Scientist: How does an antibody hold a surface where arginines and glutamates lie beside a tryptophan and a proline-containing loop? That is the problem posed by this site on the ribonuclease P protein component from Actinomycetota.

The target sequence is MTTIWRIRDRATFVALRRSERRVRRGPITVTWAPGDPAEPPRVAYAIGKHVGGATVRNRVRRRMRAIIRDLERPLGPGAWLIGATPEVAKLSYGELKAVVAEAVGALDREQGGA

The starting antibody Fv is VH: EVQLQESGPSLVKPSQTLSLTCSVTGDSYSLGWWSWIRKFPGNKLEYMGYIDYEGGTYYHPSLKSRISITRDTSKNQYYLQLNSVTTEDTATYYCARSAMYYWGQGTSVTVSS VL: DIVLTQSPATLSVTPGDSVSLSCRASQSVGLYLHWYQQKSHESPRLLIKYAYMLASGIPSRFSGSGSGTDFTLSINSVETEDFGMYFCQQLYGVPKTFGGGTKLEIK

Modelled complex:
């Protein structure tokens, strides 16, 4: 089981906001910033009001947390921000899993953008 | 895979404008920055500037009056324009992206009469 | 501008030796430091990203360490293909800047 921490500090969110390591796959955006290699990855989810009402947003967050925890290739070190557009609410769980895995994989592949 | 290729003239006369193109192939979904870098004779590297995914630009202060970086996202192409060149602008020019993970092969530009 | 000072300027070694190359920043850049190799007539090749992360396709004999202002690139058991120029580059400050390079050459 992969240990994942919450992002709790302002400095890490500032680093994510300025980060050049970003990809988009469909309705999913993934942003990464470097962190201590001895610590577990840290994750935050940016699921804003534009995605839908509270019930929709909560369902999307629950699905994303489950997908991230259960990735076949666990997240590497550093801080990860997972964002979404309104179209995310239209995806099945399987479609969301595939898109999230592809987006994370694109950043984990050190070639970026791929 | 992501590939970058610089193109443009290899010889430019002093006082003219140097115009280069960076063509990008592969995945176009990245939200990263596109950078221009040059290497002078003697192996000194200079970061010239960037254009980000929202079209915002940054230019090195020493070049700010002469440099322009633009893009055509529909063609996945990024452009460098350097005005009023002198022989001191002779260099190999590179484009790079994704926090400088990917570099083009470089294009050699000589500024000479 | 953040100045990166690389030392030594030239390092002469025999294949099989282990070496360390230094890069010092004029102010803290945190982990935002890359290392590149550049051989004659080639584009820079990313070796180490963000101080310690080995780039894809780079042999494990390369490693990076440091944070803040003092950074080290280590090559364990130099091979003949390793000779060439090595540059550090910071991407914390604006503008991004490069070190002056270390030439790794055969003794």
């Amino acid at each position: 089981m992969t240990t994942i921490w919450r992002i709790r500090d302002r400095a890490t969110f500032v680093a994510l906001r300025r980060s050049e390591r970003r990809v988009r796959r469909g309705p999913i955006t993934v942003t990464w910033a470097p962190g201590d290699p001895a610590e577990p990855p840290r994750v935050a989810y940016a699921i804003g009001k534009h995605v839908g009402g509270a019930t929709v947003r909560n369902r999307v967050r629950r699905r994303m947390r489950a997908i991230i925890r259960d990735l076949e290739r666990p997240l590497g070190p550093g801080a990860w921000l997972i964002g979404a557009t309104p179209e995310v609410a239209k995806l099945s769980y399987g479609e969301l899993k595939a898109v999230v895995a592809e987006a994370v994989g694109a950043l984990d592949r050190e070639q970026g953008g791929a | 895979e992501v590939q970058l290729q610089e193109s443009g003239p290899s010889l430019v006369k002093p006082s003219q404008t140097l115009s280069l193109t960076c063509s990008v192939t592969g995945d176009s979904y990245s939200l990263g920055w596109w950078s221009w870098i040059r290497k002078f004779p003697g192996n000194k590297l200079e970061y010239m500037g960037y254009i980000d995914y929202e079209g915002g630009t940054y230019y090195h202060p020493s070049l700010k009056s002469r440099i322009s970086i633009t893009r055509d996202t529909s063609k996945n192409q990024y452009y460098l324009q350097l005005n009023s060149v002198t022989t001191e602008d002779t260099a190999t020019y590179y484009c790079a992206r994704s926090a400088m993970y990917y570099w083009g092969q470089g294009t050699s530009v000589t500024v000479s009469s | 501008d953040i100045v990166l000072t690389q030392s030594p300027a030239t390092l002469s070694v025999t294949p099989g030796d282990s070496v360390s190359l230094s890069c010092r920043a004029s102010q803290s850049v945190g982990l935002y430091l890359h290392w590149y190799q550049q051989k004659s007539h080639e584009s820079p090749r990313l070796l180490i990203k963000y101080a310690y992360m080995l780039a894809s396709g780079i042999p494990s004999r390369f490693s990076g360490s440091g944070s803040g202002t003092d950074f080290t690139l280590s090559i364990n058991s130099v091979e003949t293909e390793d000779f060439g120029m090595y540059f550090c580059q910071q991407l914390y400050g604006v503008p991004k800047t490069f070190g002056g390079g270390t030439k790794l050459e055969i003794k």

Colleague: It has to suit both charged and nonpolar patches. Every structure and binding outcome here is computed, not measured. Numbering runs sequentially along each chain, and antibody residues are labelled heavy or light. Each candidate is compared with the parent sequence, the best so far.

Scientist: Does heavy L31M with light Y50W weaken or strengthen the grip?

Colleague: It greatly weakens the predicted grip. In the parent, heavy L31 lies against target R22, V23 and R24, and light Y50 against target W32 and P34. The candidate has no reliable pose, so its new contacts are unknown.

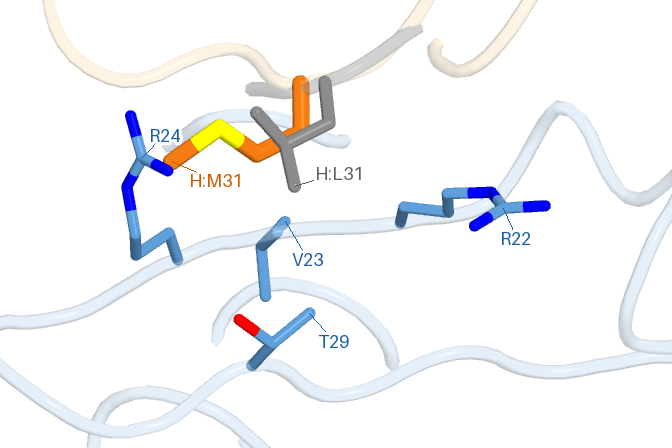
Heavy L31M overlaid on the parent pose near target R22, V23 and R24, with the old side chain gray, the new one orange and target residues blue. Each close-up shows one of several predicted models, with close polar atoms joined by dashes; the text goes by what most predictions agree on, which may be fewer bonds.

Scientist: Heavy Y53A with light Y50Q: good idea or bad?

Colleague: Bad; predicted binding plunges, and the placement is uncertain. Heavy Y53 rests on and hydrogen-bonds to target R22, which alanine is too short to imitate. Light Q50 also gives up a ring, so either mutation could be responsible.

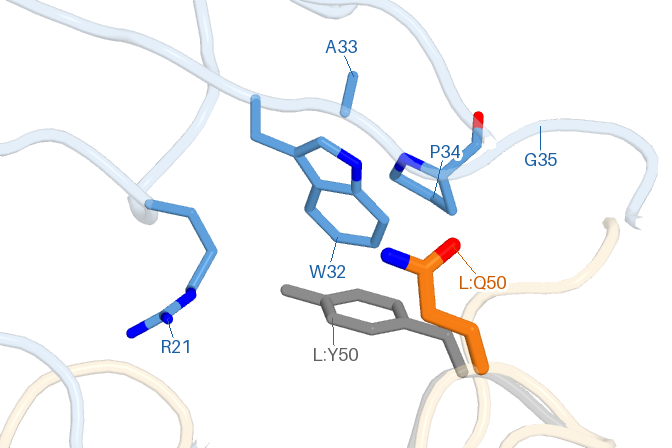
Light Y50Q overlaid on the parent pose near target W32 and P34.

Scientist: Claim: heavy Y29F with heavy A99I beats the parent. Agree?

Colleague: Disagree; it is predicted to bind far worse, with no dependable pose. Heavy Y29 contacts target R25 and pairs backbones with R24. Heavy A99 sits against target R21, its backbone hydrogen-bonded to E20, and isoleucine might crowd that approach.

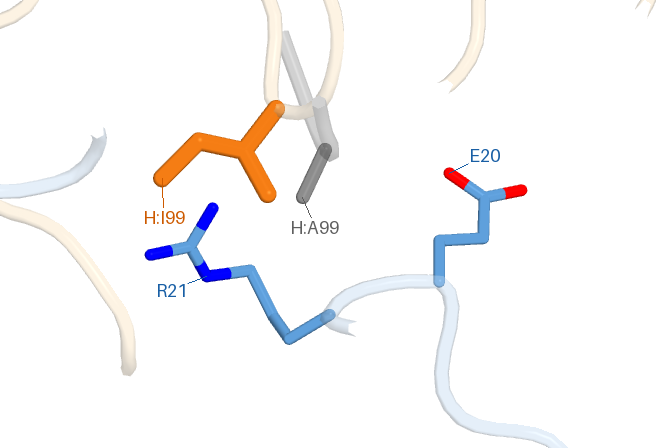
Heavy A99I beside target E20 and R21.

Scientist: Does heavy Y101W with light Y52L weaken binding?

Colleague: Yes, severely, in the prediction. Heavy Y101 lies against target R21 and E110. Light Y52 covers target P37 and hydrogen-bonds to the G35 backbone, something a leucine side chain cannot do. The new arrangement is unresolved.

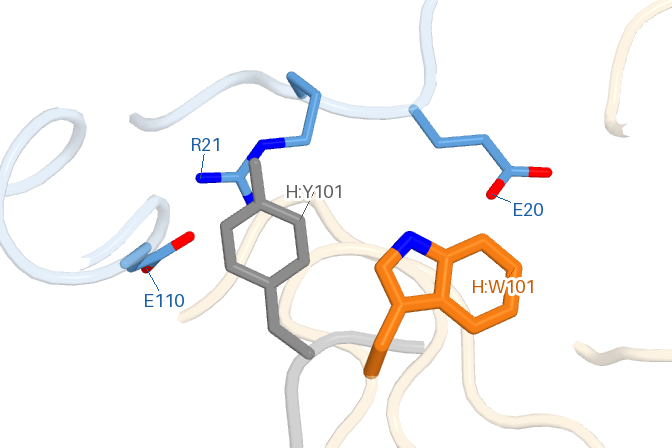
Heavy Y101W near target R21 and E110.

Scientist: Assume heavy A99V and light Y32D are introduced. Is binding predicted to drop?

Colleague: Yes, steeply, and no convincing pose emerges. Valine again adds bulk near target E20 and R21, while aspartate replaces the ring resting on target P34 with a charge. Their effects can't be separated.

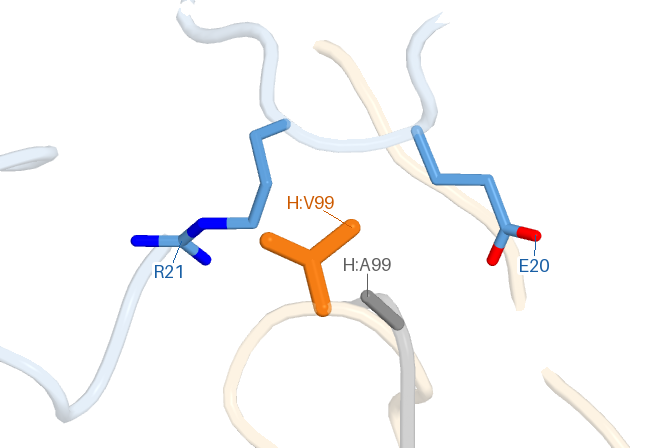
Heavy A99V overlaid on the parent pose near target E20 and R21.

Scientist: Does heavy Y29L alone loosen or tighten the grip?

Colleague: It loosens the modelled grip greatly. Leucine may fit poorly where tyrosine meets target R24 and R25, but without a trustworthy pose that is a guess.

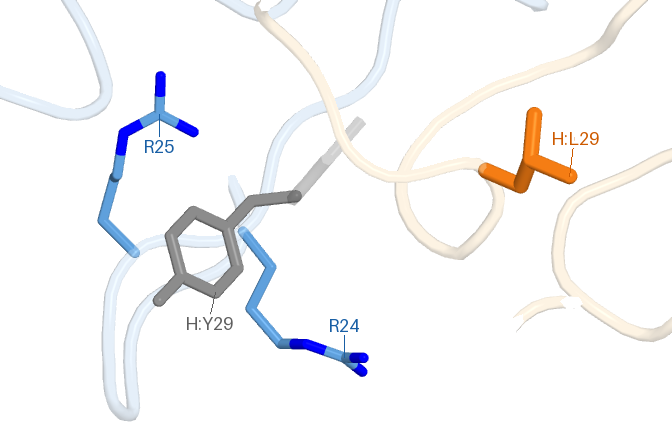
Heavy Y29L overlaid on the parent pose near target R24 and R25.

Scientist: Is heavy Y101S with light Y50R a good idea?

Colleague: No, predicted affinity falls sharply, leaving the pose uncertain. Serine removes the ring against target R21 and E110, and arginine brings positive charge to nonpolar target W32 and P34. Either could hurt.

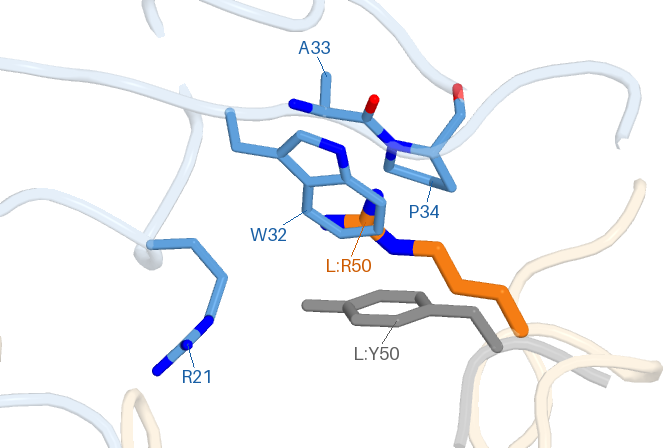
Light Y50R overlaid on the parent pose near target R21, W32 and P34.

Scientist: Suppose I claim light Y52D improves on the parent.

Colleague: I disagree; computed binding is far worse. No firm pose results, but aspartate probably cannot match tyrosine's reach to target G35 or its cover of P37.

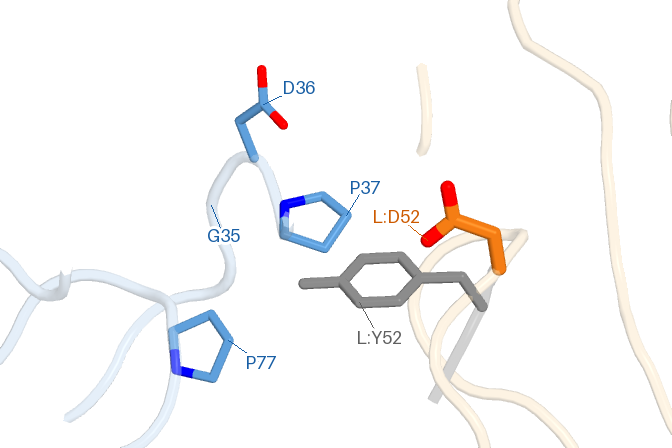
Light Y52D overlaid on the parent pose near target G35 and P37.

Scientist: Do heavy Y101N and light Y50F together weaken binding?

Colleague: Yes, heavily, by prediction, with the placement again in doubt. Phenylalanine keeps a ring for target W32 and P34, whereas asparagine loses the one at target R21 and E110. Still, even the conservative mutation can't be cleared.

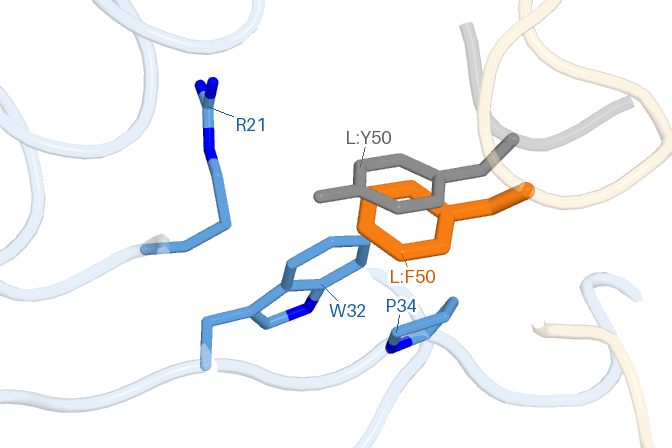
Light Y50F near target R21, W32 and P34.

Scientist: With heavy L31F, is binding expected to drop?

Colleague: Yes, a long way. A rigid ring may not fit where leucine nestles along target R22 to R24, though no credible pose confirms this.

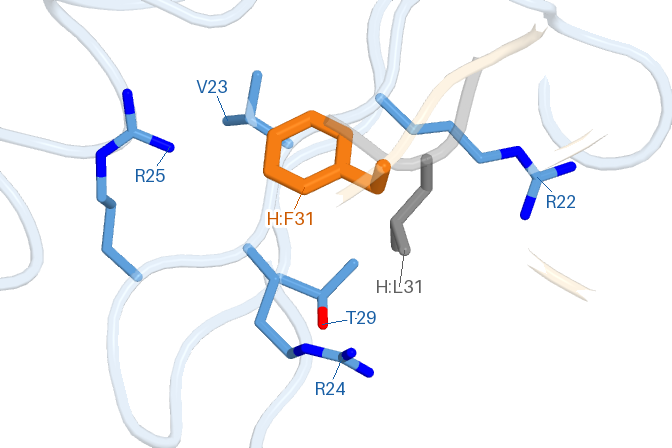
Heavy L31F overlaid on the parent pose near target R22, V23 and R24.

Scientist: What does heavy W34T do to the grip?

Colleague: It strengthens the predicted grip, and this candidate becomes the parent sequence. Neither side chain keeps contact with the target. Elsewhere, light K49 gains a hydrogen bond to the target E110 backbone, light Y50 reaches target R21, and light M53 meets target Q111. The smaller residue perhaps lets the binding loops settle differently.

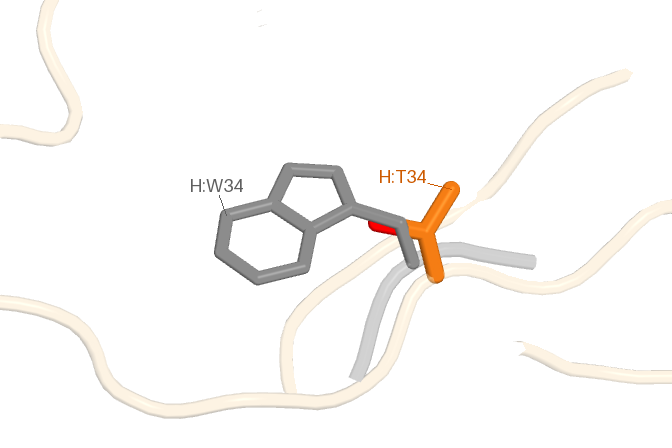
Heavy W34T, with no target residue close enough to draw.

Scientist: Heavy Y29D with light G93D: good or bad for binding?

Colleague: Good; predicted affinity rises, and both mutations carry forward. Heavy Y29 contacts target V23 and R25 and pairs backbones with R24, whereas aspartate only grazes R24. Light position 93 has no stable contact before or after, and heavy Y102 loses its packing on target E110. The contacts don't explain the gain. Added negative charge may suit this arginine-rich target, but neither mutation earns the credit alone.

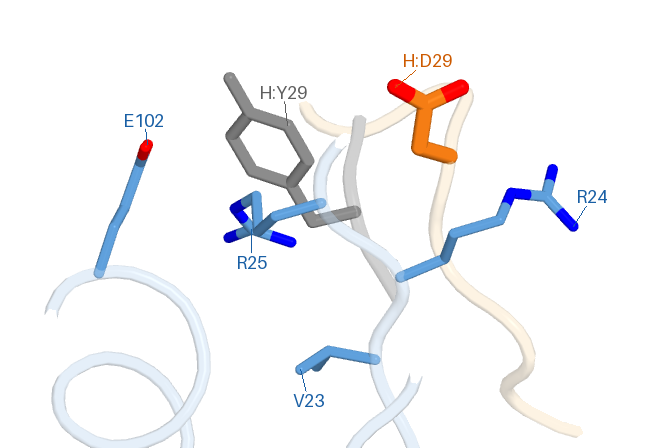
Heavy Y29D near target V23, R24 and R25.

Scientist: Light K96Y makes a better binder. Agree or disagree?

Colleague: Disagree; the modelled binding is much worse. Lysine forms a salt bridge with target E20, which tyrosine merely brushes, and heavy A99 stops packing against target R21. The charge pair appears to anchor this region.

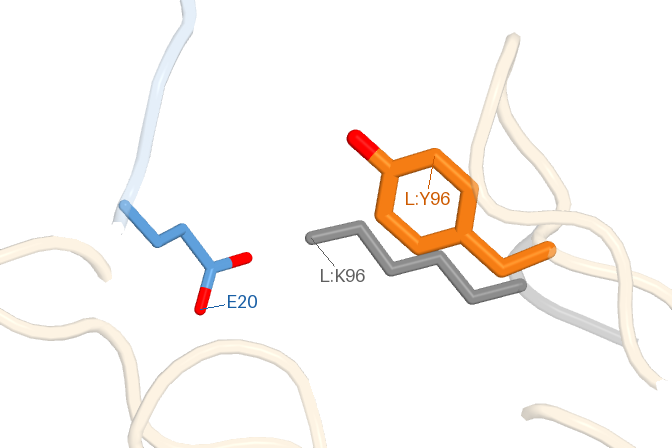
Light K96Y beside target E20.

Scientist: Is binding weakened by heavy G32S with light Y52G?

Colleague: Yes, it is predicted to be weaker. Heavy position 32 loses its faint touch on target E20 and R22, and light G52 keeps neither the bond to target G35 nor the contact with P37. Heavy D29 gains target V23 and heavy Y102 regains target E110, apparently without compensating.

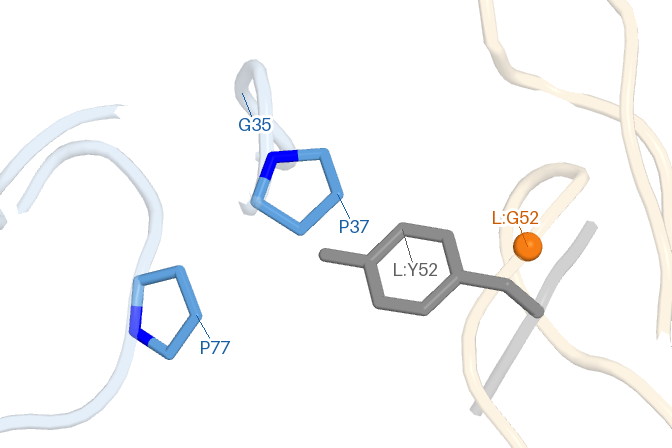
Light Y52G near target G35 and P37.

Scientist: Assume heavy D29Y and light K96Y go in together. Does predicted binding fall?

Colleague: Yes, markedly. Heavy Y29 recovers its backbone bond to target R24 and its contact with R25, and heavy Y102 meets target E110. But the salt bridge to target E20 disappears, as does heavy A99's contact with target R21. Light K96Y does similar damage alone, making it the likely cause.

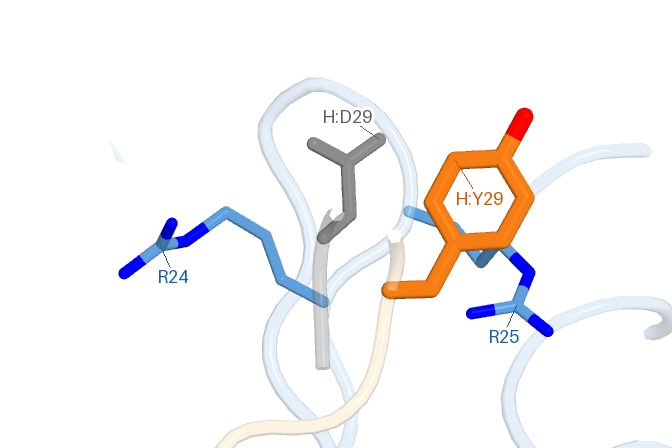
Heavy D29Y beside target R24 and R25.

Scientist: Is the grip stronger or weaker with heavy Y101E and light M53H?

Colleague: Far weaker, as modelled, with no settled pose. In this parent, heavy Y101 contacts target R21 and E110 and hydrogen-bonds to Q111, while light M53 lies against target W32 and Q111. Glutamate might be repelled by E110, and histidine may fit less well than flexible methionine.

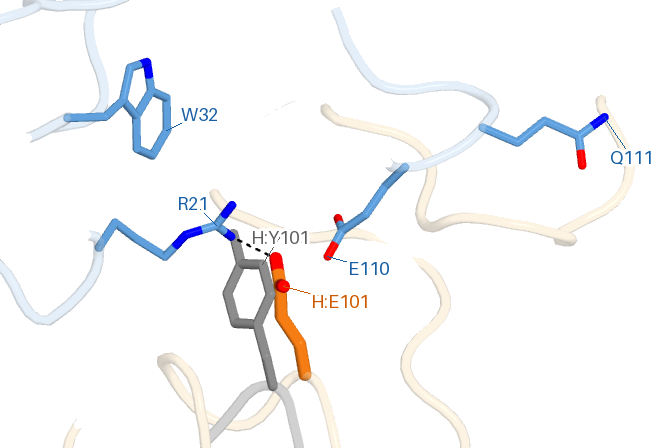
Heavy Y101E near target R21, E110 and Q111.

Scientist: Good idea or bad: heavy Y102R with light A55L?

Colleague: Bad; expected binding drops sharply. Heavy position 102 trades a glancing contact with target E110 for equally faint ones with Q111 and G112. Light L55 just reaches target Q111, where alanine has no lasting contact. Heavy A99 loses its backbone bond to target E20, which may be the real cost.

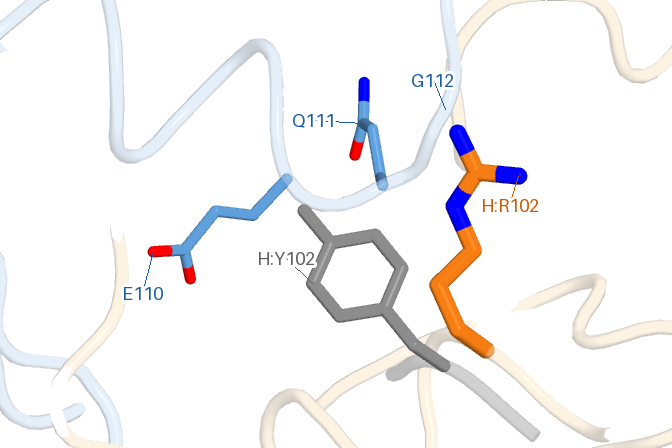
Heavy Y102R near target E110, Q111 and G112.

Scientist: Which design is best overall?

Colleague: The one carrying heavy W34T, heavy Y29D and light G93D. It is predicted to bind far better than the start, with moderate confidence in the interface.

Its sequence is VH: EVQLQESGPSLVKPSQTLSLTCSVTGDSDSLGWTSWIRKFPGNKLEYMGYIDYEGGTYYHPSLKSRISITRDTSKNQYYLQLNSVTTEDTATYYCARSAMYYWGQGTSVTVSS VL: DIVLTQSPATLSVTPGDSVSLSCRASQSVGLYLHWYQQKSHESPRLLIKYAYMLASGIPSRFSGSGSGTDFTLSINSVETEDFGMYFCQQLYDVPKTFGGGTKLEIK

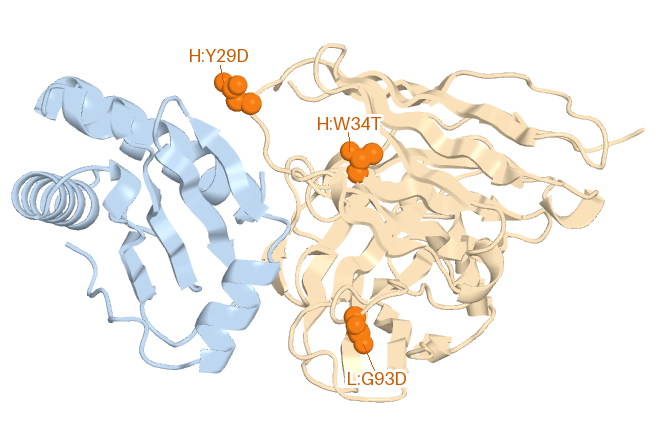
The final complex, with the target pale blue, the antibody pale orange and the side chains that differ from the start as orange spheres.

Scientist: So what does this target want from a binder?

Colleague: The predictions favor a positive charge at light K96 for target E20, leucine at heavy L31 along target R22 to R24, and tyrosine at light Y52 for target G35 and P37. Single mutations support each.

The modelled interface also uses aromatic rings: heavy W33 on target E20, heavy Y53 on R22, heavy Y101 on R21 and E110, and light Y32 and Y50 on P34. Small heavy A99 approaches target E20, while light K49 and M53 meet target E110 and Q111. The evidence for these is less direct, coming from paired mutations or contacts alone.

The predictions argue against removing those rings, enlarging heavy L31 or A99, or breaking the salt bridge. They favor changes outside the main contacts: threonine at heavy 34 and, as a pair, aspartates at heavy 29 and light 93.